A lone valine, flanked along its helix by aspartates and a lysine, offers a small hydrophobic foothold in the largely charged site considered here. The target is 6-carboxy-5,6,7,8-tetrahydropterin synthase from Vampirovibrio, and the binder is a 91-residue minibinder that meets it with two helices.

Target sequence: MIKTDIMFEVMVEKHFASAHHLLNYKGKCENPHGHNYVVQVWAKGETLDKANIAYDFSNLKDALKVVVDDLDHCDLNEHRDFKGESPSAEFIARYIYQQIKPDVPGLFKTVVYETPTQCAVYYE

Starting binder: NQKEEDEQHLKRLKRRLELRIEFIEKKIRKIKKNGEGKDSQNFILLKAFLKSLIRDFKEYKKLEKKLGTDDKEMTKKTKKAIKKAKKVISQ

The two are predicted to dock like this:
Amino acid sequence: MIKTDIMFEVMVEKHFASAHHLLNYKGKCENPHGHNYVVQVWAKGETLDKANIAYDFSNLKDALKVVVDDLDHCDLNEHRDFKGESPSAEFIARYIYQQIKPDVPGLFKTVVYETPTQCAVYYE
Amino acid sequence: NQKEEDEQHLKRLKRRLELRIEFIEKKIRKIKKNGEGKDSQNFILLKAFLKSLIRDFKEYKKLEKKLGTDDKEMTKKTKKAIKKAKKVISQ
């Protein structure tokens, strides 16, 4: 119930840009419309190691990079895992969480900003 | 077009494999350099990354079979990383 160790939370963030293409029946692509997302992922550490580190930021950054590189400069409507789904901030936040969680057992929260002032949060 | 979608997915999977291999090798180097035991964060994360690599590798090979391709260099590199990680974990 009450732990004797201090609980720490750490966060890293990355950006990605999505593109949307509209293709009309005349075979022309309309100009893509980009959204710049900011993604934060949060992990818990319960203790400090010899270097006073609770959770190595590079580990969290590495895990996030795997997912972000997959989404960056991608038309999310055409991404296999988004097919048939509206790519809302909520859906993106849950998706990123689910993709990263197997790599980061301490992950507890993902935050996706669709604009600088509007975000969705997914946690379990 | 289904073939085009599958080819794009294969490119993404290949990129995922490359990143996971890089991160696994980095973790192995840190574990060995620091003499880290099975309770360390790097060791715990190595296990997690290995599970993900194996899962993605299976999907990658399944898609290669569907498309009729065989990137032997990528396959060899991935199998080597899996073997090395399993050896570290079992010690």
């Amino acid at each position: 119930m009450i732990k004797t160790d201090i609980m720490f939370e750490v966060m890293v963030e990355k950006h990605f840009a999505s593109a949307h293409h509209l293709l009309n029946y005349k075979g022309k692509c309309e100009n893509p419309h980009g959204h710049n997302y900011v993604v934060q992922v949060w992990a818990k550490g319960e203790t400090l190691d010899k270097a006073n580190i609770a959770y190595d930021f590079s580990n969290l950054k590495d895990a996030l990079k795997v997912v972000v590189d997959d989404l960056d400069h991608c038309d999310l409507n055409e991404h296999r895992d988004f097919k048939g789904e509206s790519p809302s901030a909520e859906f993106i936040a849950r998706y990123i969480y689910q993709q990263i969680k197997p790599d980061v057992p301490g992950l507890f929260k993902t935050v996706v900003y669709e604009t600088p002032t509007q975000c969705a949060v997914y946690y379990e | 077009n289904q073939k085009e979608e599958d080819e794009q997915h294969l490119k993404r999977l290949k990129r995922r494999l490359e990143l996971r291999i890089e991160f696994i090798e980095k973790k192995i180097r840190k574990i060995k350099k620091n003499g880290e035991g099975k309770d360390s964060q790097n060791f715990i994360l190595l296990k997690a990354f290995l599970k993900s690599l194996i899962r993605d590798f299976k999907e990658y090979k399944k898609l290669e079979k569907k498309l009729g391709t065989d990137d032997k260099e990528m396959t060899k590199k991935t199998k080597k990383a899996i073997k090395k990680a399993k050896k570290v974990i079992s010690q």

Every statement about binding rests on a predicted rating of the interface, so outcomes, like structures, are computed rather than measured. Each variant is made from and compared with the reference, the best design so far, and edits carry forward only when a variant becomes the reference. Edited residues always belong to the binder, and their contact partners to the target.

The first variant, R20I, replaces a helix 1 arginine that forms a salt bridge with target D103. The modelled interaction gets much weaker. No reliable bound arrangement emerges, perhaps because isoleucine offers the aspartate neither a charge nor a hydrogen bond.

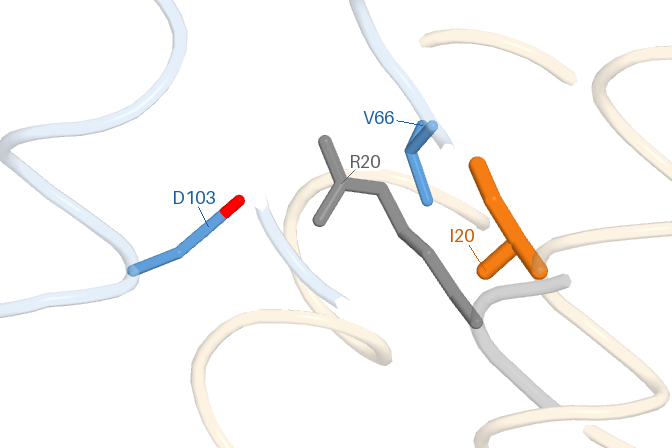
R20I beside target V66 and D103, with the old side chain gray, the new one orange and target residues blue. The close-ups each come from a single predicted structure, whose polar contacts are dashed; the text follows the consensus of the predictions, so the two can differ.

E5D shortens a helix 1 glutamate paired with target K83. The prediction is essentially unchanged. Aspartate keeps the salt bridge, so either length appears to serve.

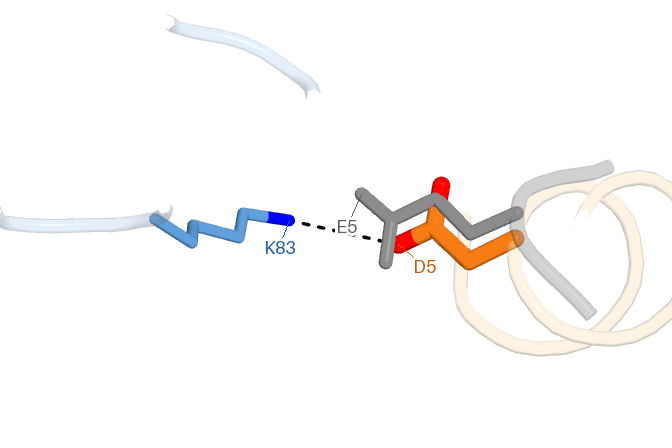
E5D beside target K83.

E59K reverses the charge of a helix 2 residue that pairs with target R80. This variant comes out level with the reference. The lysine finds no lasting partner, which suggests that the original bridge contributes little.

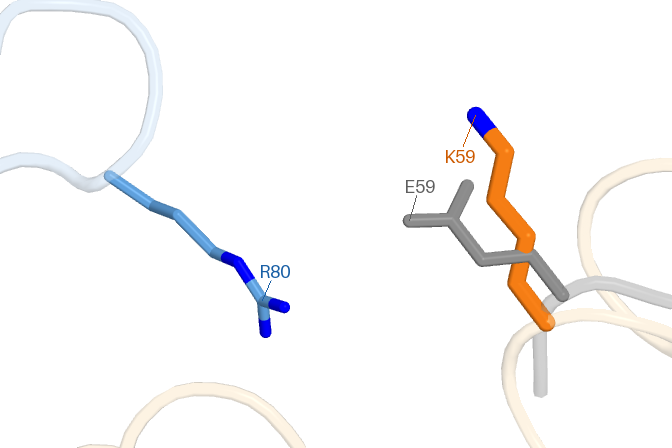
E59K beside target R80.

A48S and E59R together alter a helix 2 alanine resting against target D103 and the glutamate paired with R80. The combination is computed to be unfavorable. S48 hydrogen-bonds to D103 and the P102 backbone, R59 has no stable contact, and binder R16 now touches D70. Since lysine is tolerated at 59, serine is the likelier cause, its new bonds perhaps failing to repay the loss of water around its hydroxyl, but neither edit is tested alone.

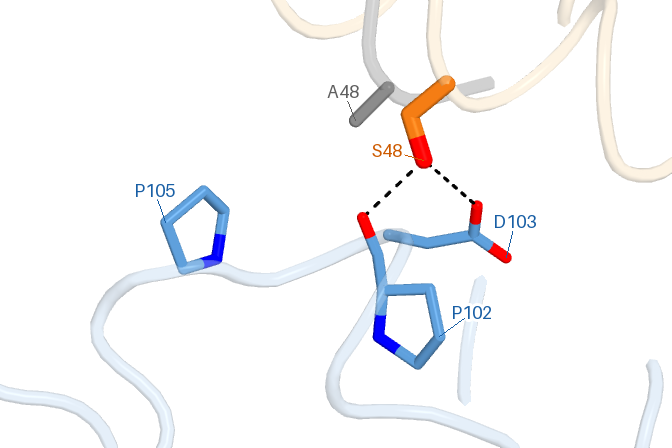
A48S with target P102, D103 and P105.

R16S removes an arginine that lies against target V66 and hydrogen-bonds to Q99, while L19Y enlarges a leucine touching K65, V66 and D69. The variant falls far behind in the prediction, and the binder cannot be placed with confidence. Shrinking one side chain while enlarging its neighbor may spoil the fit around V66.

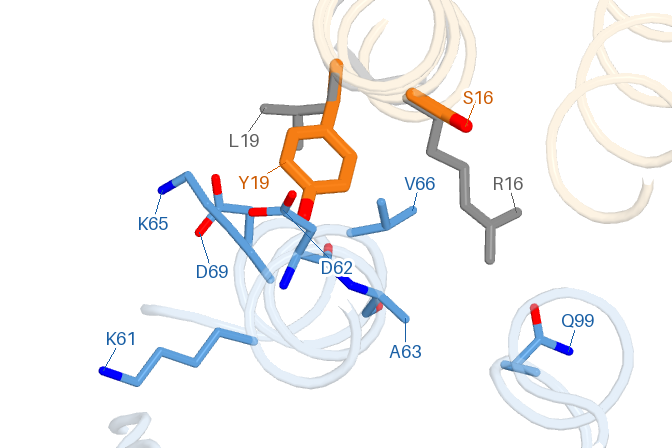
L19Y and R16S, overlaid on the reference pose, with target K61, D62, A63, K65, V66, D69 and Q99.

R15Q neutralizes an arginine that bridges to target D69 while lying near the like-charged K65, and K27T shortens a lysine that touches and hydrogen-bonds to N59. The result is inferior by the score. Neither new residue holds a contact, although binder K26 gains a hydrogen bond to S58. The shorter side chains probably cannot reach their former partners.

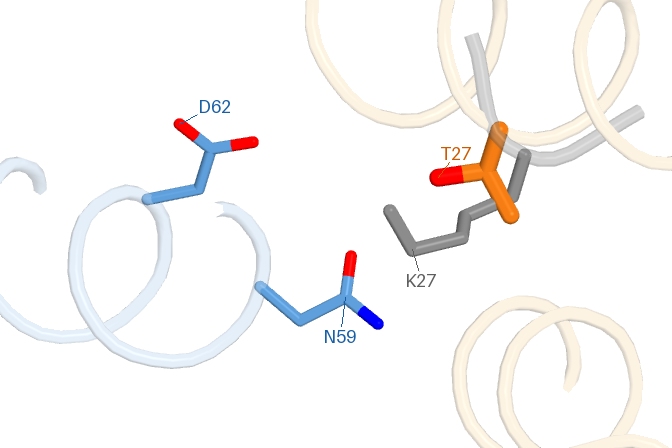
K27T with target N59 and D62.

L45F changes a helix 2 leucine that rests against target N59. The modelled interaction gets stronger, and this variant becomes the reference. The ring keeps N59 and reaches Y55, V104 and P105, while binder F49 gains contact with D62. Phenylalanine appears to cover a nonpolar patch that leucine leaves unused.

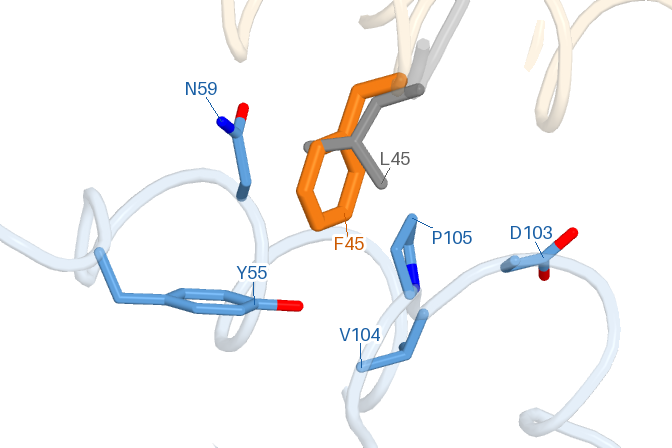
L45F among target Y55, N59, D103, V104 and P105.

H9Y replaces a histidine that touches and hydrogen-bonds to target R80; R20Y replaces the arginine that now touches V66 as well as bridging to D103. The pair comes out ahead in the prediction, and both edits join the reference. Y9 lies against R80 without the hydrogen bond, and Y20 contacts V66 and D103 while hydrogen-bonding to the latter. Binder K30 loses its bridge to D56, and F49 its contacts with D62 and A63. Unlike isoleucine, tyrosine at 20 combines packing with a polar tip, a plausible advantage, though the credit cannot be divided between the edits.

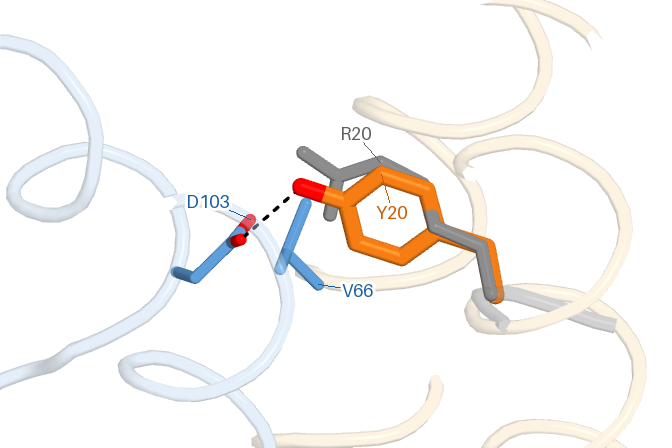
R20Y with target V66 and D103.

Y20L gives up that tyrosine at V66 and D103, and R55L changes an arginine that only grazes target P102. Together they are computed to be strongly unfavorable. L20 just brushes V66 and L55 has no persistent partner, although binder K30 recovers its bridge to D56. Read alongside R20I, this suggests that position 20 needs a long side chain able to bond to D103.

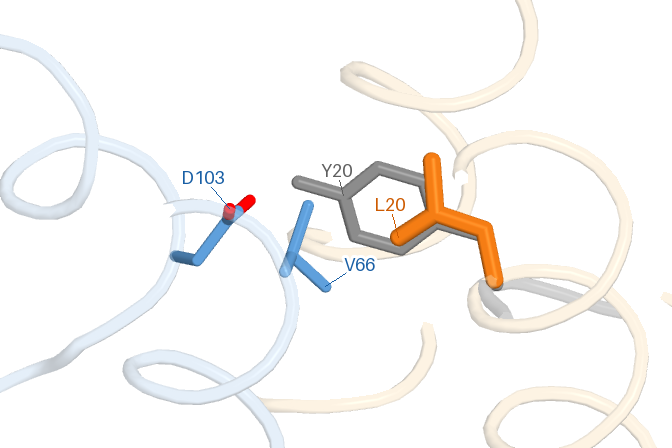
Y20L with target V66 and D103.

L19A trims the leucine lying across target K65, V66 and D69, and F49R replaces a phenylalanine set against D103. By the score, the variant is far inferior. R49 forms a salt bridge with D103 and binder R16 another with D70, but A19 scarcely reaches V66, binder Y20 leaves D103, and binder R15 loses D69. The new charge pairs apparently cannot offset these losses, and R49 may compete with Y20 for the aspartate.

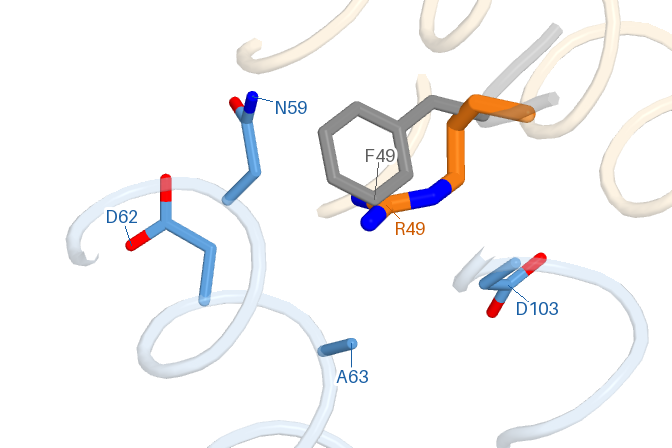
F49R with target N59, D62, A63 and D103.

K26E and K27E reverse the charges of lysines that respectively bridge to target D62 and hydrogen-bond to N59. A much weaker modelled interaction follows. E26 has no stable partner and E27 sits close to D62, while binder K30 picks up D56 and S58. Trading attraction for repulsion beside the aspartate is the likely cost.

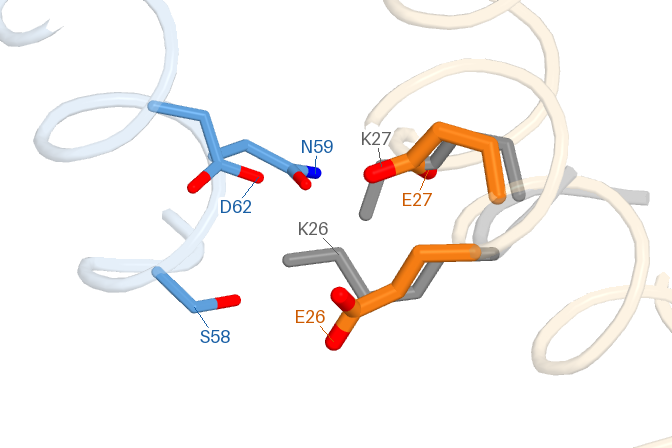
K27E and K26E with target S58, N59 and D62.

K30L replaces a lysine in marginal contact with target D56 and S58, and F45Q replaces the ring covering Y55, N59, V104 and P105. The prediction hardly moves. L30 makes no lasting contact, while Q45 keeps N59 and hydrogen-bonds to the D103 backbone. Binder Q41 leaves Y55 but bonds to D49 and the I53 backbone, so polar contacts may compensate for the lost packing.

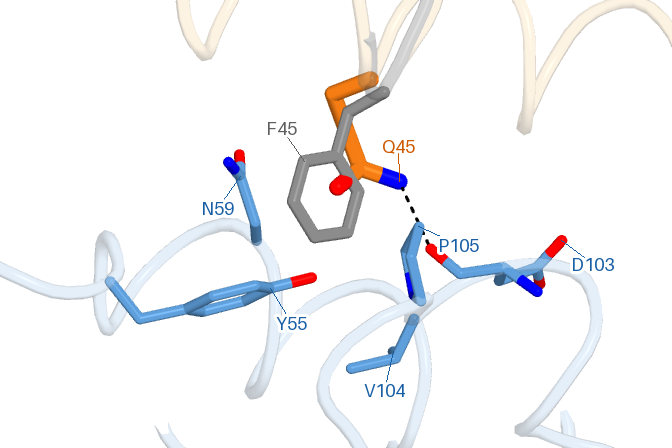
F45Q among target Y55, N59, D103, V104 and P105.

Y9Q exchanges the tyrosine lying against target R80, and A48V enlarges the alanine beside D103. This variant is superior by the score and becomes the reference. Q9 still touches R80, V48 extends to P105 while keeping D103, and binder Q41 gains hydrogen bonds to D49 and the I53 backbone. Added nonpolar bulk may suit the proline better than the earlier serine does, though valine's share is not isolated.

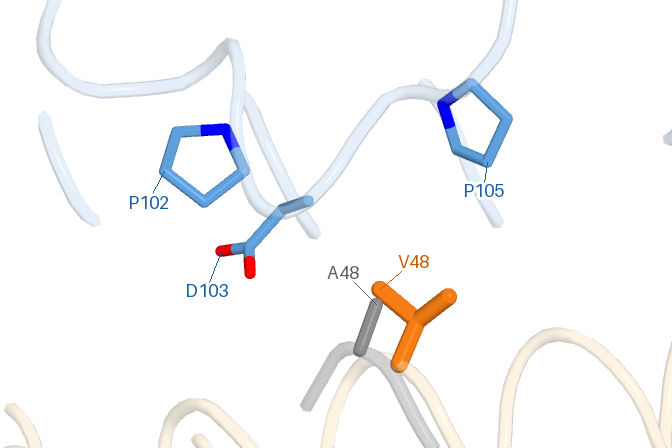
A48V with target P102, D103 and P105.

R16K and L19I alter an arginine resting on target V66 and a leucine resting on K65 and V66. The pair comes out behind in the prediction. K16 keeps V66 and binder R12 gains a hydrogen bond to H79, but I19 only skims V66 and D69. Isoleucine branches nearer the backbone and may fit less closely, although the lysine could also contribute.

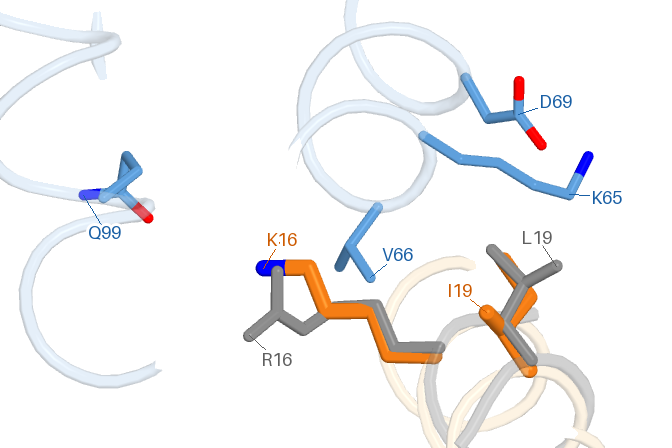
L19I and R16K with target K65, V66, D69 and Q99.

R15F removes the arginine paired with target D69, and F45L restores leucine where the ring touches Y55, N59 and P105. The modelled interaction gets far weaker. There is no dependable pose from which to read contacts, but giving up both a salt bridge and the earlier gain at 45 is a plausible explanation.

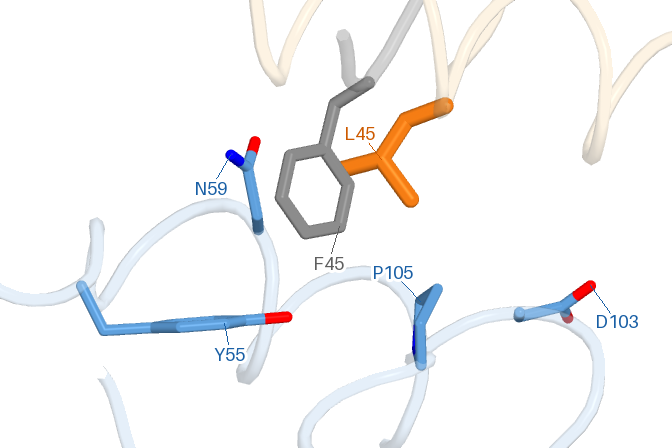
F45L with target Y55, N59, D103 and P105.

E5L replaces the glutamate bridging to target K83, and K30E reverses the charge of a lysine that grazes S58. The combination is computed to be about neutral, and the reference stands. L5 only brushes K83 and E30 holds no contact, suggesting that both positions are peripheral.

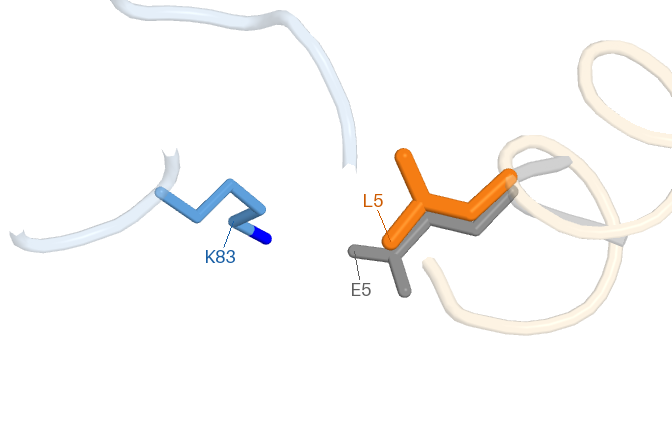
E5L beside target K83.

The best design overall carries H9Q, R20Y, L45F and A48V relative to the start. It comes out far ahead of the starting binder in the prediction, with a confidently modelled interface.

Final binder: NQKEEDEQQLKRLKRRLELYIEFIEKKIRKIKKNGEGKDSQNFIFLKVFLKSLIRDFKEYKKLEKKLGTDDKEMTKKTKKAIKKAKKVISQ

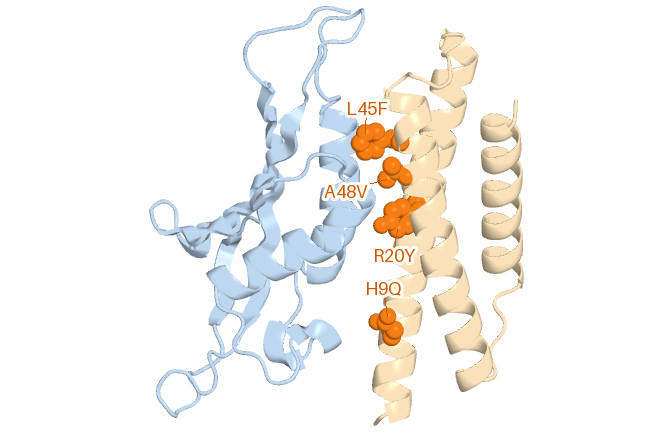
The final complex, with the target pale blue, the binder pale orange and side chains that differ from the start as orange spheres.

The predictions favor a binder that covers target V66 and engages D103 and the neighboring P105. On helix 1, binder R16, L19, Y20 and F23 surround the valine. Position 19 appears to suit leucine, although every replacement comes with another edit, and position 20 suits a long hydrogen-bond donor such as tyrosine or arginine. Around this core, basic binder residues meet acidic or polar partners: R12 with D70 and D81, R15 with D69, K26 with D62, and K27 with N59.

On helix 2, the favored design places phenylalanine at 45 against target Y55, N59 and P105, with glutamine an apparent alternative, and valine at 48 against D103 and P105. Binder F49 and S52 also meet D103, and Q41 bonds to the target loop spanning D49 to D56. Binder positions 5, 30 and 59 appear tolerant. The predictions argue against aliphatic residues at 20 and, on the evidence of paired edits, against acids at 26 and 27, reshaping 16 and 19, removing the arginine at 15, and placing serine at 48 or arginine at 49.